# Mutating a minibinder against the toxin MqsR

The target was MqsR (motility quorum-sensing regulator), a toxin from Actinomycetes.

Target sequence: MELDPPRLVDRWPKLGRQLREALVRDDEAGLASQVDGLLILEMCSCDDDFCQSFYTQPAPNGAYPADRHRNWYPEDDQPGWNGHLILDVVDERIAFVEVLHRPPLD

Starting binder: NLEIAETLNLPIDVTPLRERIERVLKRQEAKYPNVKVDGVVRGYQLTIFVRALSPRVSLDRLREVMERVIRVVRAEVESAAAQ

The two are predicted to dock like this:
Amino acid sequence: MELDPPRLVDRWPKLGRQLREALVRDDEAGLASQVDGLLILEMCSCDDDFCQSFYTQPAPNGAYPADRHRNWYPEDDQPGWNGHLILDVVDERIAFVEVLHRPPLD
Amino acid sequence: NLEIAETLNLPIDVTPLRERIERVLKRQEAKYPNVKVDGVVRGYQLTIFVRALSPRVSLDRLREVMERVIRVVRAEVESAAAQ
């Protein structure tokens, strides 16, 4: 049966801290409050070795619902982390964390 | 139906990355209903097209898709350039 999925903040504490801090800076307190509870449910199944993206909600069957889905990404002057971070947010819940860049994660 | 296009000037010749870029565009396209994303690679340049497949897709939505696609492609190219 499915193992207990790891918490983001336990598996990648630096990413978790950076994500929470960026969300607070961007006045996304609601999303920031979710970070400590995020689980890494499934890694992206793409074959790109530059992709370290993962689902924090079950993967959708198809596209995200247009009227309930938005992107979020940090402002351009993010401190100290060499990468690109995008969230898929559905119903104001973090659903997918897109990490695209040269590693490392933490 | 609406369509927008942007041409990116990239730091490396991206012709060898055509298939990677196509996969990235398709992955982003799959997130958005009734939106088509295409790209044309010409050496150091990539032209991205974002098209509405329905009249209900707003220009603002196409711009949101374009902005994300540009960020993702730049990340992919930067990662490739660092290898």

All structures and binding effects here were predicted by computer, not measured.

## Trial 1: A75T

A75T, in the binder's second helix, came out behind the starting design in the prediction. Alanine had rested against the target's H84 and L100. Threonine kept those partners and reached H101, while the binder's K31 stopped packing against target D88. A polar, branched side chain may have fitted this helical site less comfortably.

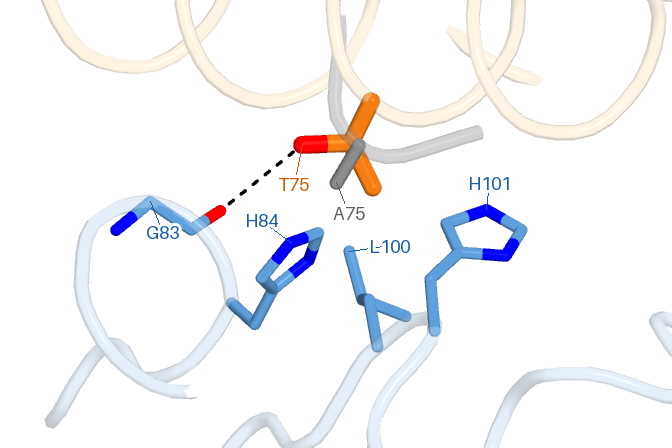
A75T beside target H84, L100 and H101, with the old side chain gray, the new one orange and target residues blue. Only one of the repeated predictions is pictured each time, with dashes for its possible hydrogen bonds; the text counts only contacts that most of the models share.

## Trial 2: A80W

A80W was expected to enhance affinity. Near the end of the second helix, alanine had made no consistent contact, whereas tryptophan reached the target's F50, which the binder's R20 no longer leaned on. An aromatic ring plausibly covered this hydrophobic loop residue better than arginine had. This design became the incumbent, the base for further mutations.

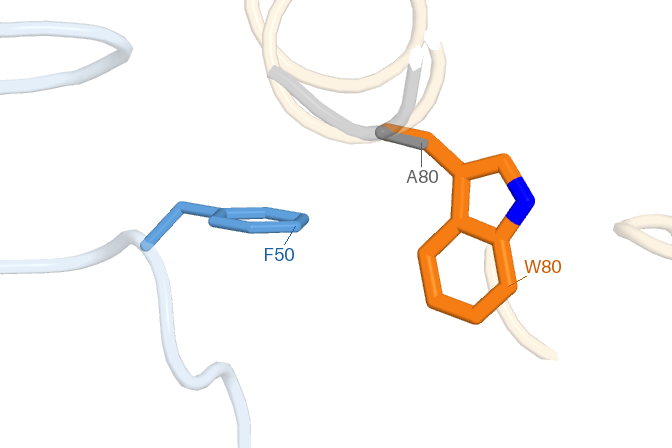
A80W with the target's F50.

## Trial 3: K31F

In the first helix, K31F was predicted to be highly damaging. Lysine had packed against the target's Y64, shared a backbone hydrogen bond with it and formed a salt bridge to D88. Phenylalanine preserved the Y64 contacts and added target F96, but that packing apparently could not replace the lost charge pair.

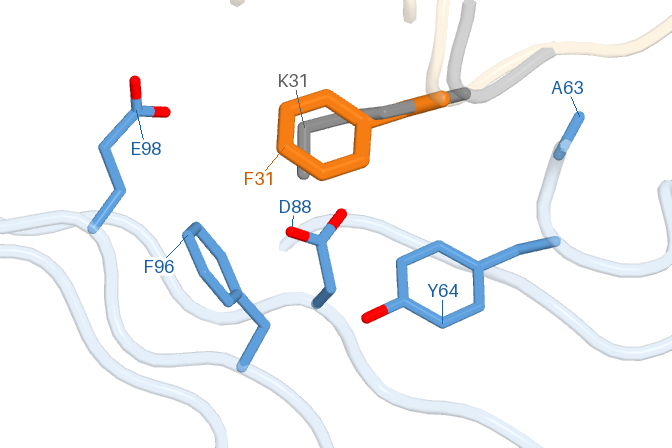
K31F among target Y64, D88 and F96.

## Trial 4: R20I

The prediction put R20I behind the incumbent. The first-helix arginine had by now been paired with the target's D48, and isoleucine found no lasting partner. The binder's E76 gained packing against target F50, but removing a positive charge beside this acidic loop probably cost more.

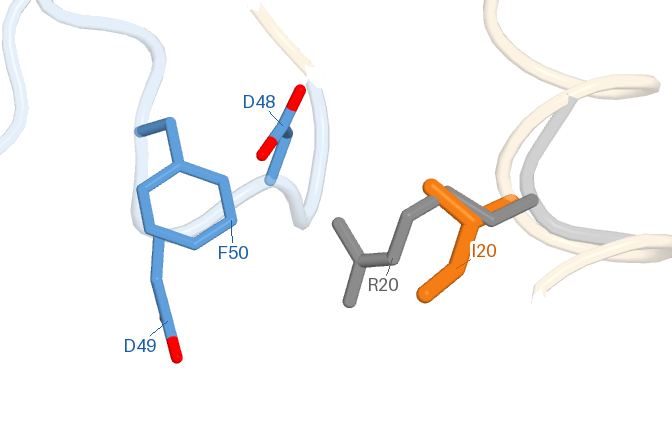
R20I near target D48, D49 and F50.

## Trial 5: K31M

K31M was expected to reduce affinity sharply. The variant could not be placed reliably on the target, so its contacts were unknown. Methionine is long and flexible like lysine but uncharged, which again suggested that the salt bridge to target D88 mattered.

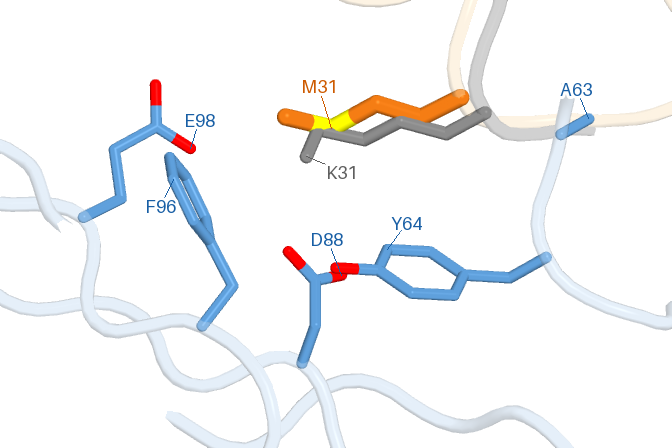
K31M with target Y64, D88 and F96.

## Trial 6: A30I/R61Y/R68K/E76D

The combination A30I/R61Y/R68K/E76D came out far behind in the prediction, with no dependable bound arrangement. In the incumbent, the binder's R61 had hydrogen-bonded to target H69, and R68 had engaged target N71, I86, D88 and E98. Lysine lacks arginine's broad, multi-donor tip and may not have sustained that network, but no single mutation could be blamed.

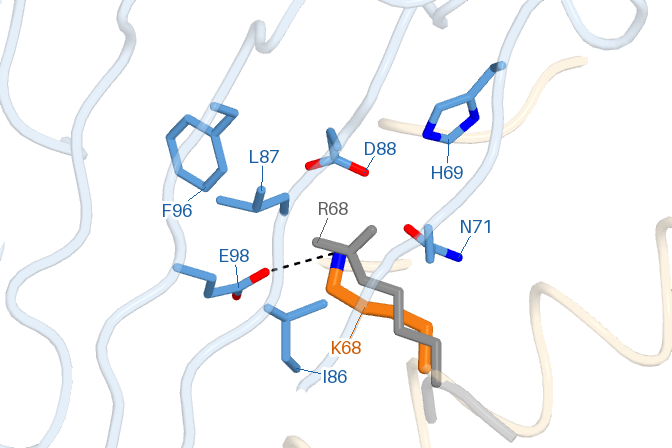
R68K among target N71, I86, D88 and E98.

## Trial 7: P33V

A large loss of affinity was predicted for P33V. Proline, in the loop after the binder's first helix, had nestled against the target's A63 and A66. With valine, the modelled complex was too uncertain for contacts to explain the result. Valine's branching close to the backbone may have disfavored the loop's shape.

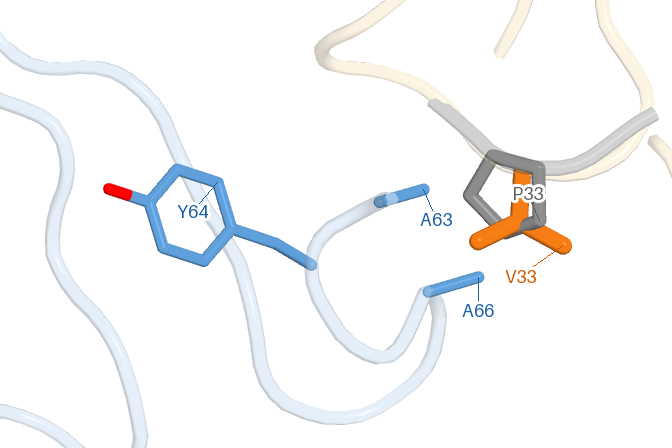
P33V laid onto the earlier design's pose, beside target A63, Y64 and A66.

## Trial 8: E76L

E76L was predicted to be advantageous and joined A80W in the incumbent. The second-helix glutamate had held a negative charge close to the target's D48, while leucine settled against target F50. Relieving repulsion and adding hydrophobic contact probably both helped. Elsewhere, the binder's A75 gained contact with F50 as Q83 lost it, and binder E64 met target R70.

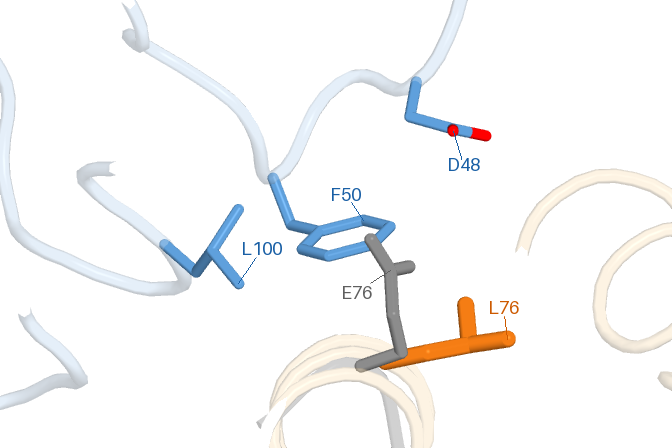
E76L with target D48, F50 and L100.

## Trial 9: K31H/E67K/L76F/E78D

Together, K31H/E67K/L76F/E78D were expected to reduce affinity greatly. H31 kept the backbone bond to target Y64 but lost the salt bridge to D88. K67 and D78 gave up hydrogen bonds to target Y73 and H84, respectively, while F76 still lay against target F50. The missing salt bridge matched earlier results at position 31, though its share was not isolated.

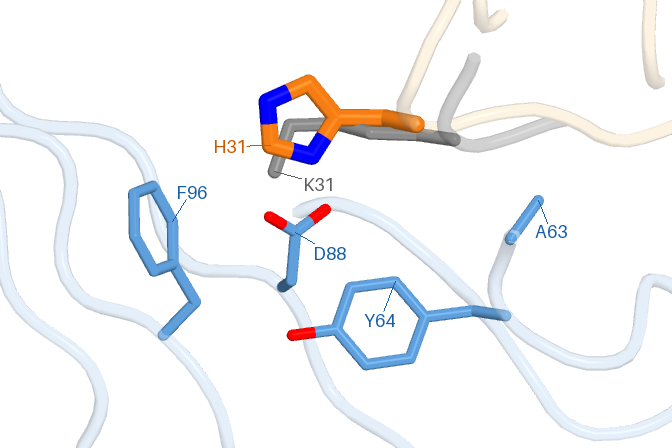
K31H beside target Y64, D88 and F96.

## Trial 10: P33A/Q45E/E67D/R74Q

P33A/Q45E/E67D/R74Q came out ahead in the prediction, and all four mutations were carried forward. The contacts did not explain why. A33 only grazed target A63, and D67 lost the hydrogen bond and most of the packing that glutamate had with target Y73. Binder positions 45, in the third strand, and 74, in the second helix, had no stable target contact before or after.

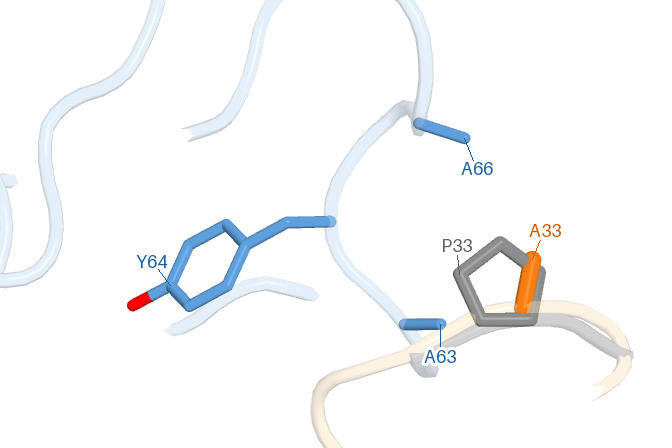
P33A near target A63, Y64 and A66.

## Trial 11: R71L

R71L was predicted to be tolerated, leaving the incumbent in place. Like arginine, leucine at this second-helix position lay against the target's Y73, and it also reached I86. The site seemed to need some hydrocarbon contact more than a charge, and the extra packing brought no evident gain.

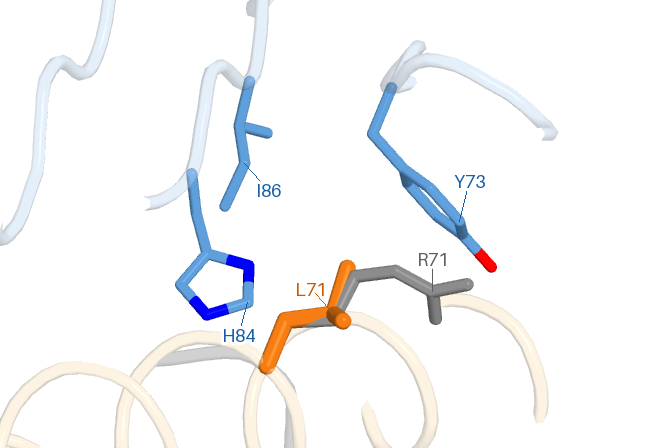
R71L with target Y73, H84 and I86.

## Trial 12: K31S/R61K/V72R/E78W

The set K31S/R61K/V72R/E78W fell behind in the prediction. R72 formed salt bridges to target D48 and E98, and W78 spread over target G83, H84 and H101 without the former hydrogen bond to H84. Meanwhile, S31 lost target D88, K61 held only the backbone of target H69, and the binder's R20 and R23 lost their salt bridges. The new contacts may have partly offset these losses, but the effects could not be separated.

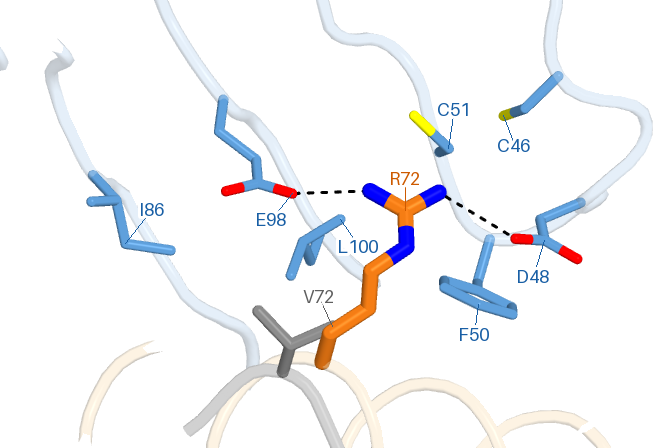
V72R among target D48, F50, E98 and L100.

## Trial 13: A33W

A33W came out about level in the prediction and was not kept. Tryptophan covered the target's G62 and A63 and hydrogen-bonded to the A63 backbone, while binder R27 gained a salt bridge to target E98, all without apparent benefit. Since so large a residue fitted, valine's earlier result more likely reflected backbone preference or its different sequence background than bulk.

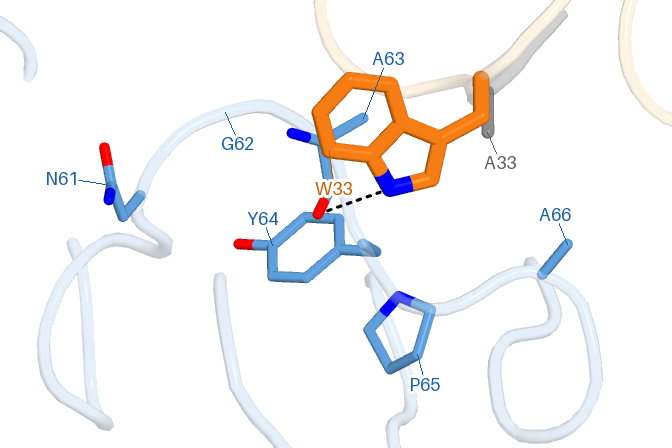
A33W along the target's N61 to A66.

## Trial 14: K31E

K31E was predicted to be severely damaging. Glutamate retained the backbone bond and packing with target Y64, but faced target D88 with a like charge. The binder's Q28 also lost its hydrogen bond to target E98. Turning attraction into repulsion was the likely cause, consistent with every other replacement of this lysine.

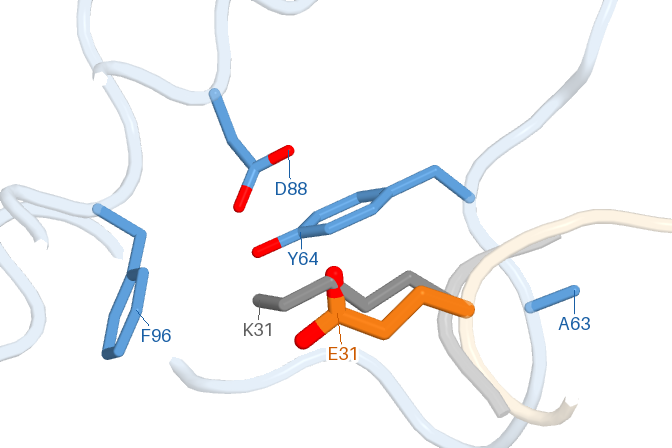
K31E beside target Y64, D88 and F96.

## Trial 15: A30S

Expected affinity was essentially unchanged by A30S, and the incumbent stayed. Alanine and serine alike only brushed the target's G62 and A63, so a hydroxyl at this edge of the first helix seemingly had little to act on.

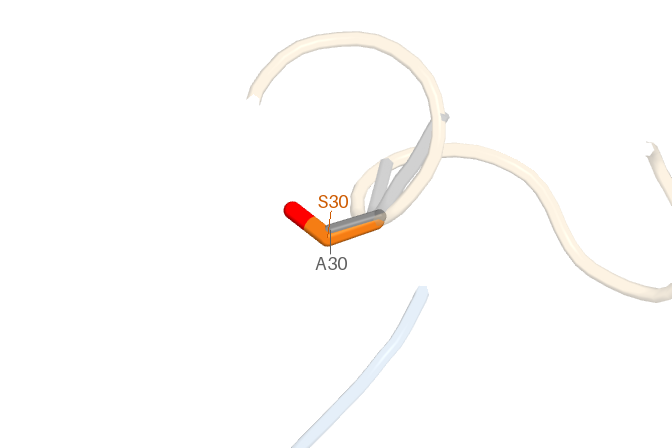
A30S, with no target residue close enough to be drawn.

## Trial 16: Y32E

Y32E landed far behind the incumbent in the prediction. The binder's loop tyrosine had rested on target H69 and hydrogen-bonded to N71, and glutamate scarcely reached either. Binder K31 also lost its packing against target Y64, and binder E64 a backbone hydrogen bond to N71. The ring may therefore have steadied its neighbors as well as making its own contacts.

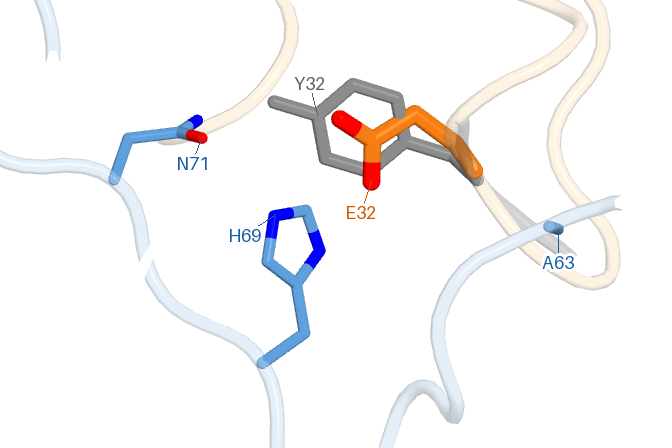
Y32E with target A63, H69 and N71.

## Trial 17: R27L/E64S/R68Y/L76F

R27L/E64S/R68Y/L76F was expected to reduce affinity by a wide margin. L27 lost the salt bridge to target D48, and S64 let go of target R70 and N71. Y68 still touched target I86 and hydrogen-bonded to E98, but could not reproduce arginine's salt bridges to D88 and E98. F76 stayed on target F50. The combined loss of polar contacts was a plausible cause, with no mutation tested alone.

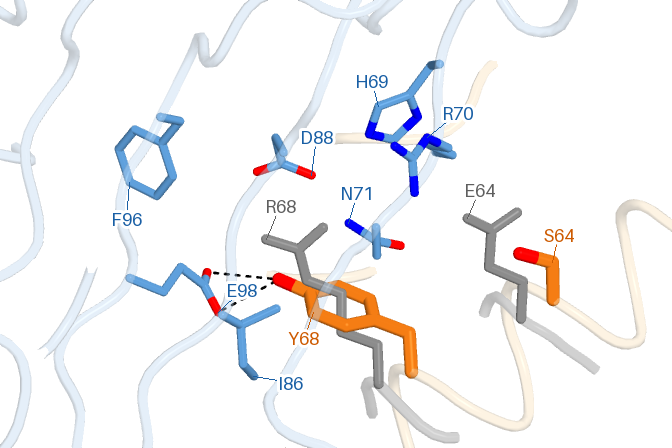
R68Y and E64S among target R70, N71, I86, D88 and E98.

## The final design: P33A/Q45E/E67D/R74Q/E76L/A80W

The best design was the incumbent from trial 10, which came out far ahead of the start in the prediction and had a confidently modelled interface.

Final binder: NLEIAETLNLPIDVTPLRERIERVLKRQEAKYANVKVDGVVRGYELTIFVRALSPRVSLDRLREVMDRVIRVVQALVESWAAQ

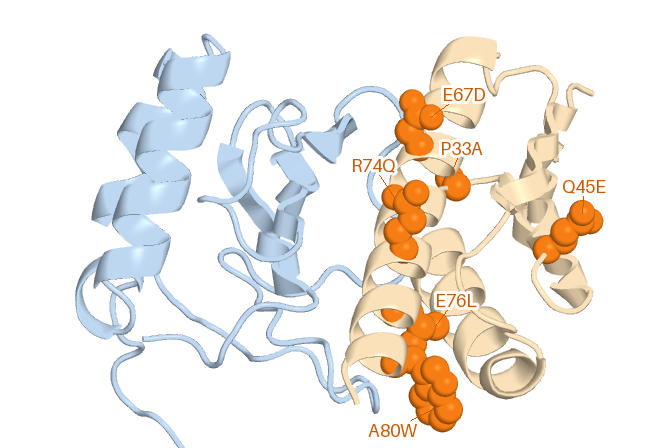
The whole final complex, with the target pale blue, the binder pale orange and side chains that differ from the start as orange spheres.

## What MqsR wanted from a binder

The predictions favored positive side chains facing the target's acidic residues. The clearest case was binder K31 against target D88, where aromatic, methionine and acidic replacements each caused a large predicted loss. Binder R68 paired with target D88 and E98, while binder R20, R23 and R27 met the loop carrying target D48 and D49. Of these arginines, only R20 was tested alone.

Around target F50, the predictions favored hydrophobic cover, supplied by binder V24, A75 and L76, with V72 on nearby target L100. Tryptophan at binder position 80 helped when introduced, although it was not among the final model's steady contacts. Position 75 did better with alanine than threonine.

Along target H69 to N71, the favored design kept the ring and hydroxyl of binder Y32, alongside hydrogen bonds from binder R61 and E64. Binder positions 30 and 71 tolerated the changes tried, and position 33 accepted alanine or tryptophan.

By these predictions, a binder should avoid losing K31's charge, swapping Y32 for an acid, putting valine at position 33, or placing negative charges beside the target's D48 or D88.